User: The target is a bacterial ArsR family transcriptional regulator.

Target sequence: MDKVVNEVIVNKVAAALPEEEILYDVAELFKVFGDSTRIRIICALFESEMCVYDLAACLEMTQSAISHQLRILKQANLVKFRRDGKLMYYSLDDEHVKQIFDAGYKHVIE

Starting minibinder: RFDVNDPEFLREFMRELRALAAYLRRRGDRRGARLVSDFIRDFRENDYTNIEFFSSFINFMMELDDAAQDEEELDDLDRYFLRFLRIFDQ

Computed backbone of the complex, before any changes:
């Protein structure tokens, strides 16, 4: 860098920055959250695990559309599933998923 | 709207499934190829309603995602998945 206004602050910030790979992963995570359909699915899963058919009915979407979104959410580790006989039930992967939503929700409604 | 007992649906579905198996073998994804074989065996040995078959298929695709070797394979699996969804939605 040819110019620095405050070298003390620049050095402090540079030392405190997380690794670039981690920052990239955080950005990718937020891209997954940045979809209104996926947000609606996440919200539907707050109260109880649900199968694809009930999610589709609740959100007024096709089973195919819900399944596609659930696959994206699963790959991003935002949802998990359990098999019960021949059906699958989806839930939020852990407490962090709801915490991330809650922070965004609180910001929007404040 | 599919019917798991419709011979036309089964022919199209099985054709696409065999194409997926061949792809996985060419990639050297032996666990993925075994998952395809297990899915076919499970379907043949059990009676499935349409709801149960679709749910079983989605579980199978997610197991393939977990077995995928890299991002290129995941992208290819997404393309197969969308083709399967069109077969289900006919």
């Amino acid at each position: 860098m040819d110019k620095v206004v405050n070298e003390v602050i620049v050095n402090k910030v540079a030392a405190a920055l997380p690794e670039e790979e981690i920052l990239y992963d955080v950005a990718e995570l937020f891209k997954v959250f940045g979809d209104s359909t996926r947000i609606r699915i996440i919200c539907a899963l707050f109260e109880s695990e649900m199968c694809v058919y009930d999610l589709a009915a609740c959100l007024e979407m096709t089973q195919s559309a819900i399944s596609h979104q659930l696959r994206i959410l699963k790959q991003a580790n935002l949802v998990k599933f359990r098999r019960d006989g021949k059906l699958m039930y989806y839930s939020l992967d852990d407490e962090h998923v709801k915490q991330i939503f809650d922070a965004g929700y609180k910001h929007v409604i404040e | 709207r599919f019917d798991v007992n419709d011979p036309e649906f089964l022919r199209e579905f099985m054709r696409e499934l065999r194409a997926l198996a061949a792809y996985l073998r060419r990639r050297g994804d032996r666990r993925g190829a075994r998952l395809v074989s297990d899915f076919i065996r499970d379907f043949r040995e059990n009676d499935y309603t349409n709801i149960e078959f679709f749910s079983s298929f989605i579980n199978f695709m997610m197991e393939l995602d977990d077995a995928a070797q890299d991002e290129e394979e995941l992208d290819d699996l997404d393309r197969y998945f969308l083709r399967f969804l069109r077969i289900f939605d006919q």

All structures and effects on binding are computed rather than measured.

What does I58T+N59F+D78E do to the binder?

Reply: It is predicted to strengthen binding and becomes the working design. On binder helix 3, Asn59 rests against target Met88, while the larger Phe59 also reaches target Phe81 and Arg83. Thr58 only grazes target Ser67, where Ile58 packs. On helix 4, Glu78 keeps the aspartate's hydrogen bond to target His68 and salt bridge to Arg71. The broader contact at 59 may help, but no mutation is isolated.

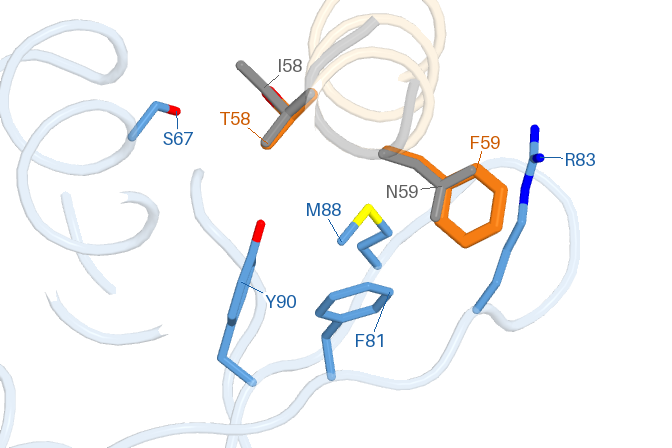
N59F and I58T are shown with old side chains in gray, new ones in orange, and target Ser67, Phe81, Arg83, Met88 and Tyr90 in blue. Dashes in these pictures mark polar contacts in a single prediction; the description keeps to bonds found in a majority of the models.

User: What about T58S+E78T on top of that?

Reply: The modelled interface improves, and both mutations carry forward. Binder Ser58 forms a hydrogen bond with target Ser67 in place of a glancing contact. Thr78 trades the glutamate's links to target His68 and Arg71 for a hydrogen bond to Arg71, and binder Phe54 gains contact with target Val52. Short hydroxyl side chains seem to suit this polar stretch, though either mutation could be responsible.

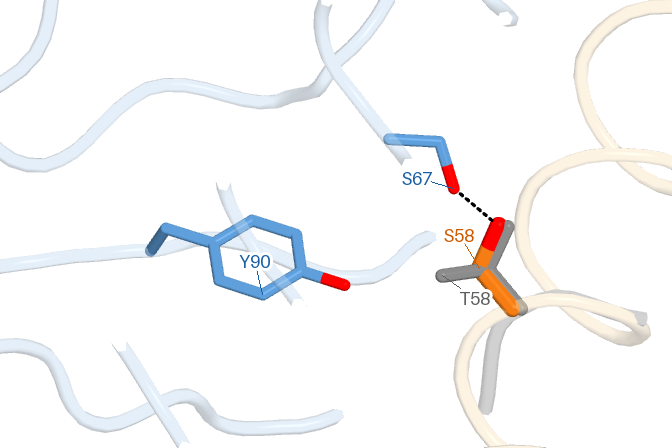
T58S is shown beside target Ser67 and Tyr90.

User: How does E52M+D66E fare?

Reply: It ranks far worse, so the working design stays. Before the change, Glu52 on binder helix 3 lies against target Lys86, and Asp66 forms a salt bridge with target Lys74. Methionine removes a negative charge beside one lysine, and glutamate lengthens the side chain paired with the other. Either could hurt, but the mutant cannot be placed reliably on the target.

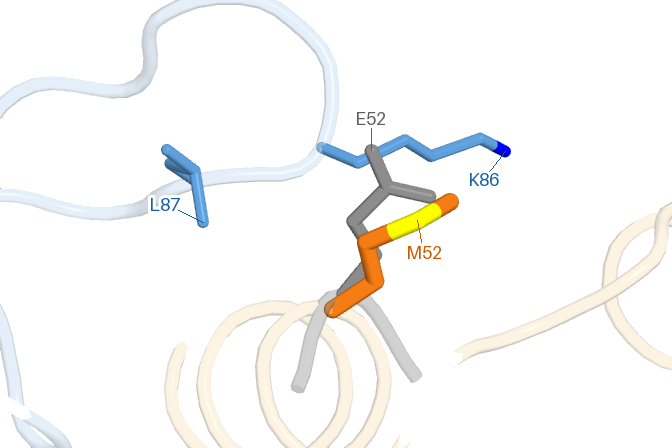
E52M is shown with target Lys86 and Leu87.

User: And L77N+F81I, on helix 4?

Reply: This pair is predicted to weaken binding sharply and is dropped. In the working design, binder Phe81 lies across target Ser67, His68 and Arg71, while Leu77 just brushes that arginine. Isoleucine may be unable to cover the same surface as the ring, and asparagine puts a polar group in place of a hydrophobic one. With no dependable bound structure, the cause remains uncertain.

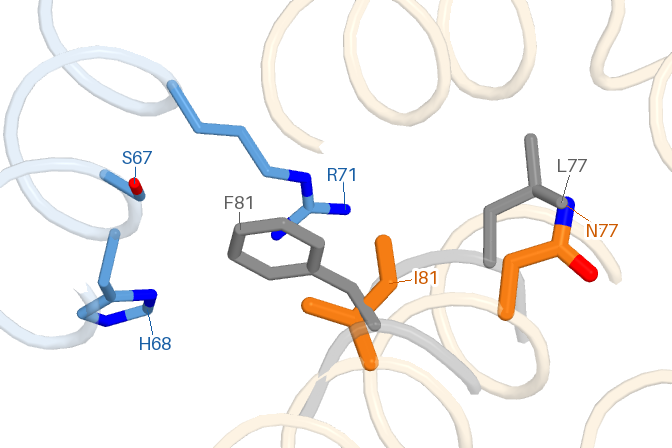
F81I and L77N appear near target Ser67, His68 and Arg71.

User: What happens with E52W?

Reply: The modelled interaction gets much weaker, and Glu52 stays. No trustworthy arrangement of the complex emerges, so the tryptophan's contacts are unknown. A bulky neutral ring is plausibly a poor substitute for a flexible acid beside the positive charge of target Lys86.

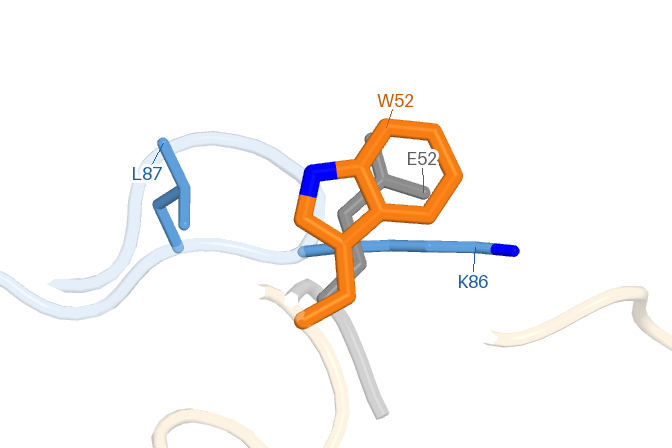
E52W is drawn next to target Lys86 and Leu87.

User: What is the effect of F59P+T78D?

Reply: It is predicted to be very harmful, and neither mutation is kept. Binder Pro59 still meets target Phe81 and Met88 but loses the ring's contact with Arg83. Asp78 makes a salt bridge to target Arg71 in place of threonine's hydrogen bond. Proline lacks the backbone NH that a helix uses for hydrogen bonding, so strain in helix 3 is a reasonable suspect, although Asp78 may contribute.

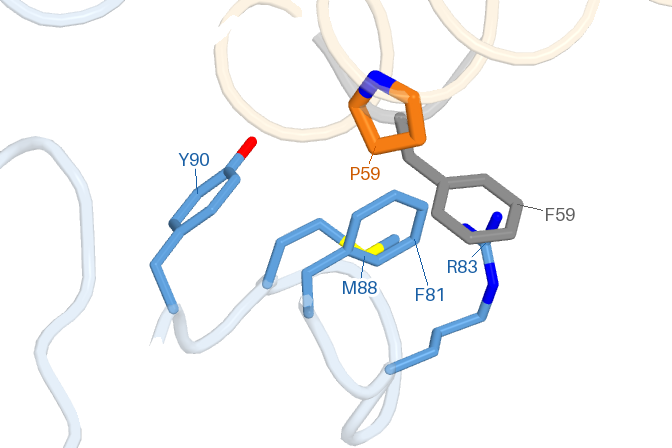
F59P is shown with target Phe81, Arg83, Met88 and Tyr90.

User: How about F59A?

Reply: That ranks better and joins the working design. Binder Ala59 keeps contact with Phe81 and Met88 on the target's strands but no longer reaches Arg83. That arginine now forms a salt bridge with binder Glu63 instead of a hydrogen bond with Ser56. A small residue that favors helices may supply enough hydrophobic contact while leaving room for the charged pair.

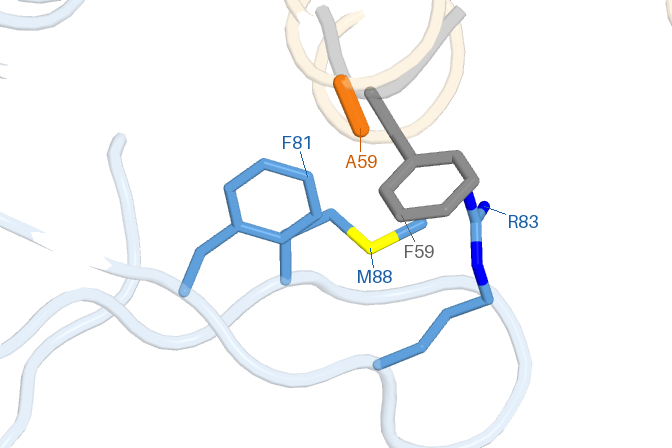
F59A appears beside target Phe81, Arg83 and Met88.

User: What does E52T do?

Reply: The modelled interface deteriorates badly, so the mutation is discarded. Binder Glu52 now lies against both target Lys86 and Leu87, whereas Thr52 reaches only the lysine. Binder Ala59 also loses contact with target Phe81. Threonine is shorter, uncharged and less comfortable in a helix, any of which could matter.

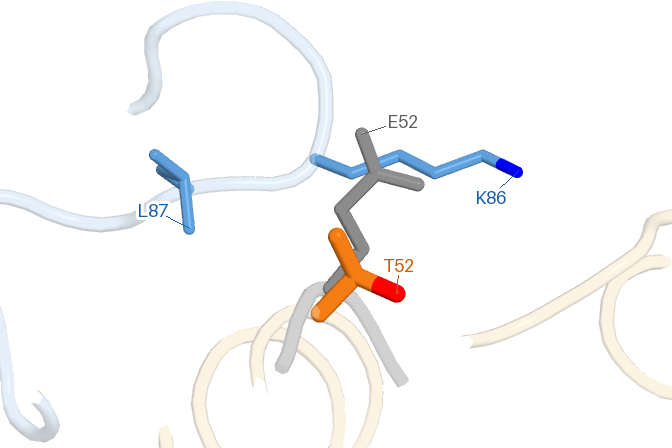
E52T is shown alongside target Lys86 and Leu87.

User: And F54A+T78Q+L85T?

Reply: This design ranks far below the working design and is set aside. It removes the binder ring that sits against target Val52, Gln63 and Ser67, lengthens the side chain bonded to target Arg71, and shrinks the one resting on target Ser64. Lost hydrophobic surface is a likely cost, but the complex is too uncertain to show new contacts, and the mutations cannot be judged separately.

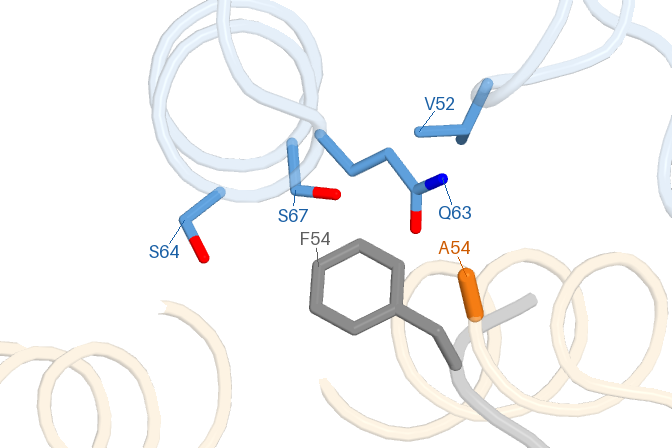
F54A is drawn with target Val52, Gln63, Ser64 and Ser67.

User: What comes of S58T?

Reply: The modelled interaction gets stronger, and Thr58 enters the working design. It keeps serine's hydrogen bond to target Ser67 and adds packing against that residue, presumably through its extra methyl group. Threonine only grazes Ser67 in the earlier design with Phe59 and Glu78, so its fit appears to depend on the surrounding residues. This also suggests that the gain from T58S+E78T need not come from serine.

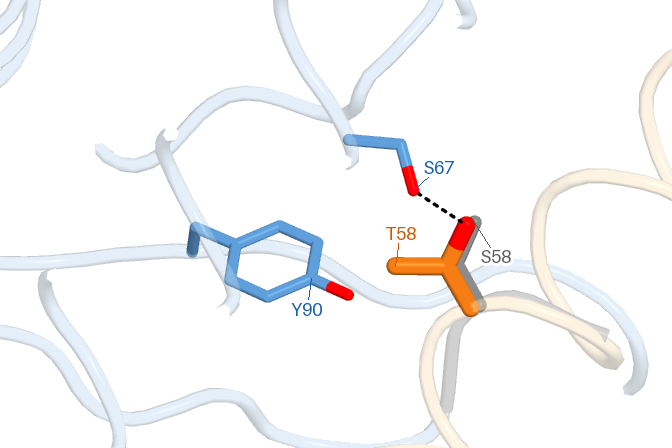
S58T appears with target Ser67 and Tyr90.

User: How does M62I compare?

Reply: It is predicted to weaken binding, so Met62 stays. This helix 3 methionine nestles among target Leu70, Arg71, Lys74, Phe81 and Tyr90, where a helix meets the strands. Isoleucine loses Leu70 and keeps the rest, while binder Thr58 picks up target Val52. The longer, unbranched methionine probably reaches deeper into the site.

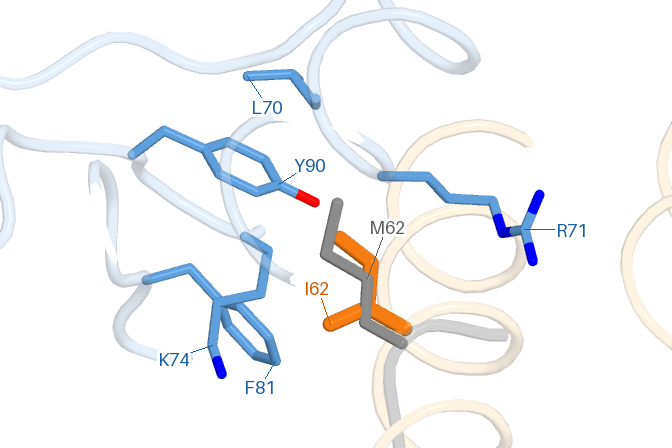
M62I is shown among target Leu70, Arg71, Lys74, Phe81 and Tyr90.

User: What about I51M+F88Y?

Reply: The pair ranks much worse and is not carried forward. Binder Met51, on helix 3, rests on target Tyr53 as isoleucine does. On helix 4, Phe88 only skims target Ser64, whereas Tyr88 makes a hydrogen bond to target Gln63. Target His68 loses contact with binder Phe81 and gains it with Leu82. These shifts do not clearly explain so large a drop, and the new hydrogen bond is no guarantee of a better design.

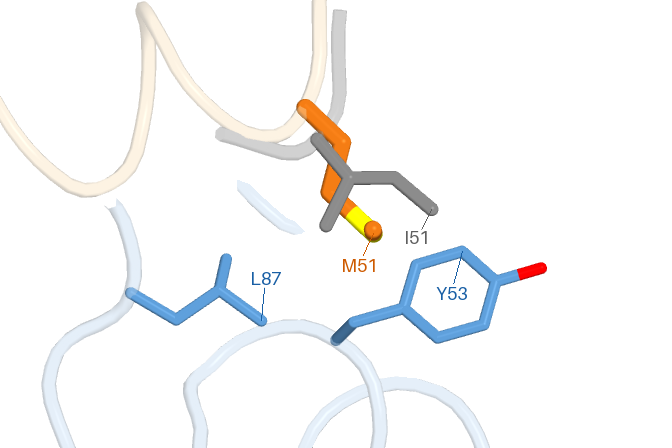
I51M is drawn beside target Tyr53 and Leu87.

User: What does F81L do in the binder?

Reply: It is predicted to be strongly harmful, and the phenylalanine stays. Leucine keeps contact with target Arg71 but gives up Ser67 and His68. Farther away, binder Ser56 loses its hydrogen bond to the backbone of target Lys86. Hydrophobicity alone seems insufficient here, with a broad, flat ring better able to span the target helix. That reading also fits L77N+F81I.

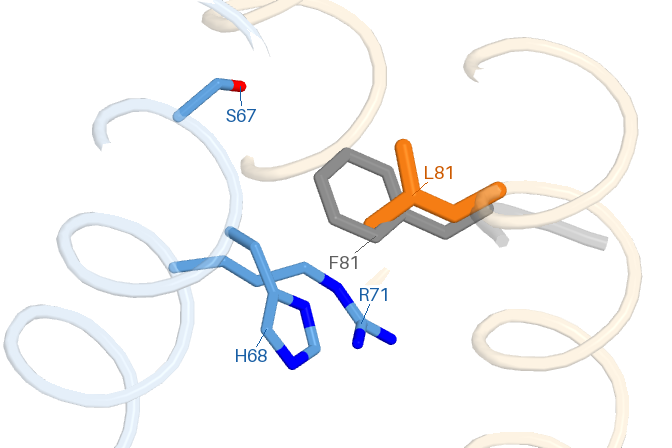
F81L is shown against target Ser67, His68 and Arg71.

User: And L85S?

Reply: The modelled interaction becomes far weaker, leaving the working design unchanged. Leu85 on binder helix 4 sits against target Ser64, which the smaller serine hardly reaches. Binder Phe54 gains contact with Ser64, but Thr78 loses its hydrogen bond to target Arg71. Leucine's bulk may help seat helix 4, even though its partner on the target is polar.

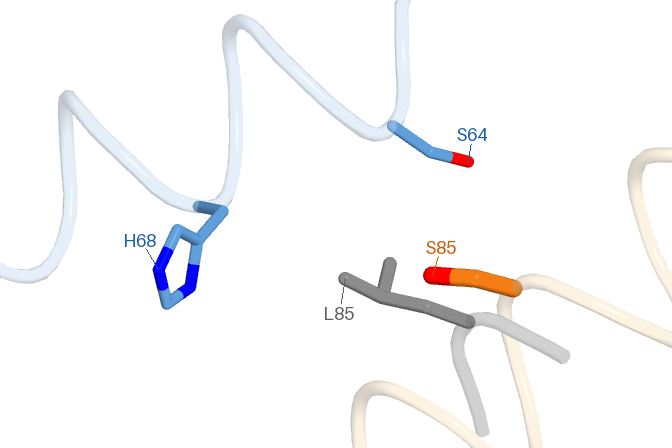
L85S appears near target Ser64 and His68.

User: How does E52W fare now that Thr58 and Ala59 are present?

Reply: It again ranks far worse and is rejected. Trp52 touches target Lys86 but lacks glutamate's contact with Leu87. Binder Asp47 loses its backbone hydrogen bond to Lys86, Phe54 parts from target Ser67, and Met62 parts from target Arg71. New contacts, including a salt bridge from binder Asp42 to Lys86, apparently do not compensate. Since threonine also does poorly, the missing glutamate may matter more than the added bulk.

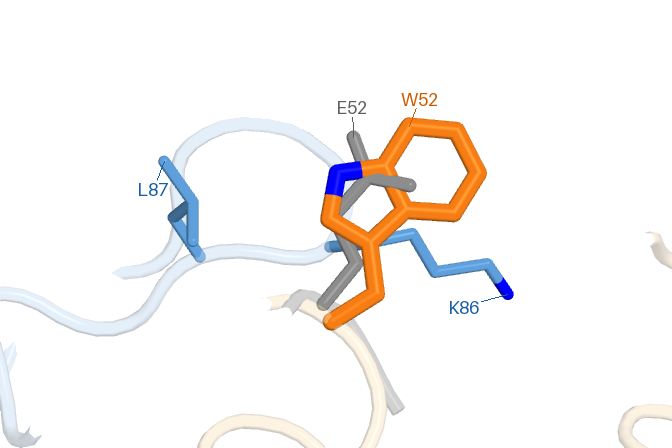
E52W is shown with target Lys86 and Leu87.

User: What is the result of A59I+M62V+E63K?

Reply: Predicted binding weakens greatly, and none of these is kept. The mutant has no reliable placement, so only the old contacts offer clues. Isoleucine may crowd target Phe81 and Met88 where alanine fits, valine lacks methionine's reach toward target Leu70, and lysine replaces the acidic partner of target Arg83 with a like charge. How much each contributes is unknown.

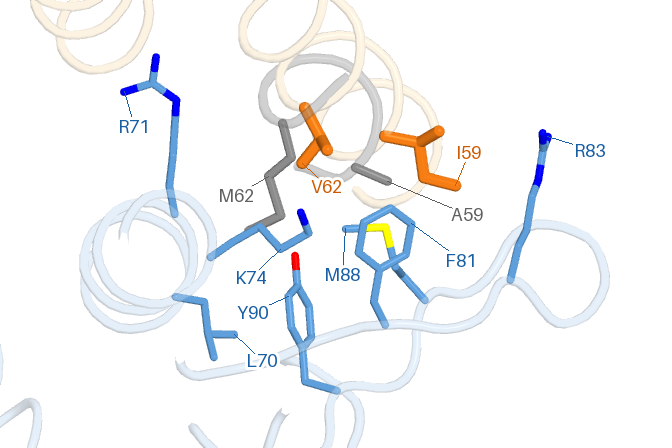
M62V and A59I are drawn with target Leu70, Arg71, Lys74, Phe81, Arg83, Met88 and Tyr90.

User: What about L77F?

Reply: The modelled interface deteriorates sharply, so Leu77 stays. Both side chains make only glancing contact with target Arg71, which does not explain the result. Elsewhere, binder Glu52 loses target Leu87, Phe54 trades target Val52 and Ser67 for Ser64, and Leu85 gains target His68. The larger ring may alter how the binder's helices sit together, disturbing the interface indirectly.

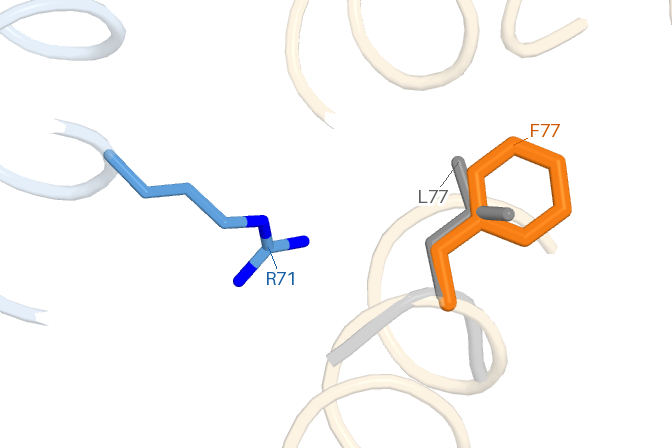
L77F appears beside target Arg71.

User: Which design is best overall?

Reply: The working design, carrying I58T+N59A+D78T relative to the starting binder, ranks far better than that start. Its interface is predicted with confidence.

Its sequence is: RFDVNDPEFLREFMRELRALAAYLRRRGDRRGARLVSDFIRDFRENDYTNIEFFSSFTAFMMELDDAAQDEEELDDLTRYFLRFLRIFDQ

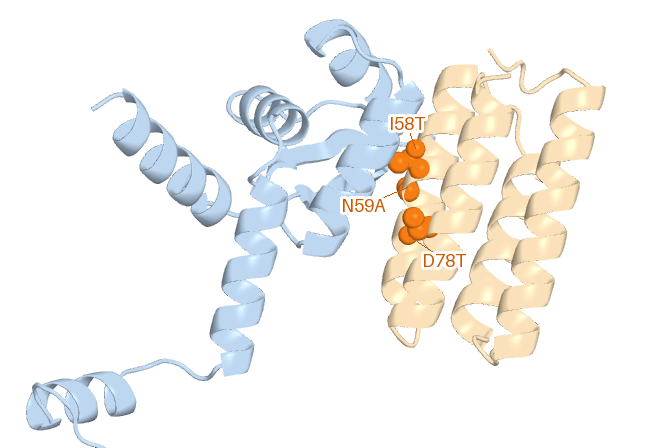
The whole complex is shown with the target in pale blue, the binder in pale orange, and side chains that differ from the start as orange spheres.

User: What does this target want from a binder?

Reply: The predictions favor a hydrophobic face on binder helices 3 and 4, with side chains of particular shapes. A long, flexible Met62 reaches target Leu70, an aromatic Phe81 spans target Ser67, His68 and Arg71, and Leu85 covers target Ser64. A small Ala59 suits target Phe81 and Met88, while Thr58 offers target Ser67 both a hydroxyl and packing. Binder Ile51 and Phe54 extend this face toward target Tyr53 and Val52, although neither is mutated alone.

Around that face, they favor acidic and polar partners for the target's basic residues. Binder Glu52 beside target Lys86 has the clearest support. Binder Glu63, Asp65 and Asp66 pair with target Arg83, Arg71 and Lys74 respectively, and Thr78 hydrogen bonds to Arg71, though their individual worth is untested.

The predictions argue against replacing binder Glu52, shortening the side chains at 62, 81 or 85, or putting a bulky ring at 77. Proline within helix 3 and a positive charge facing target Arg83 also look best avoided, though that evidence comes only from combined mutations.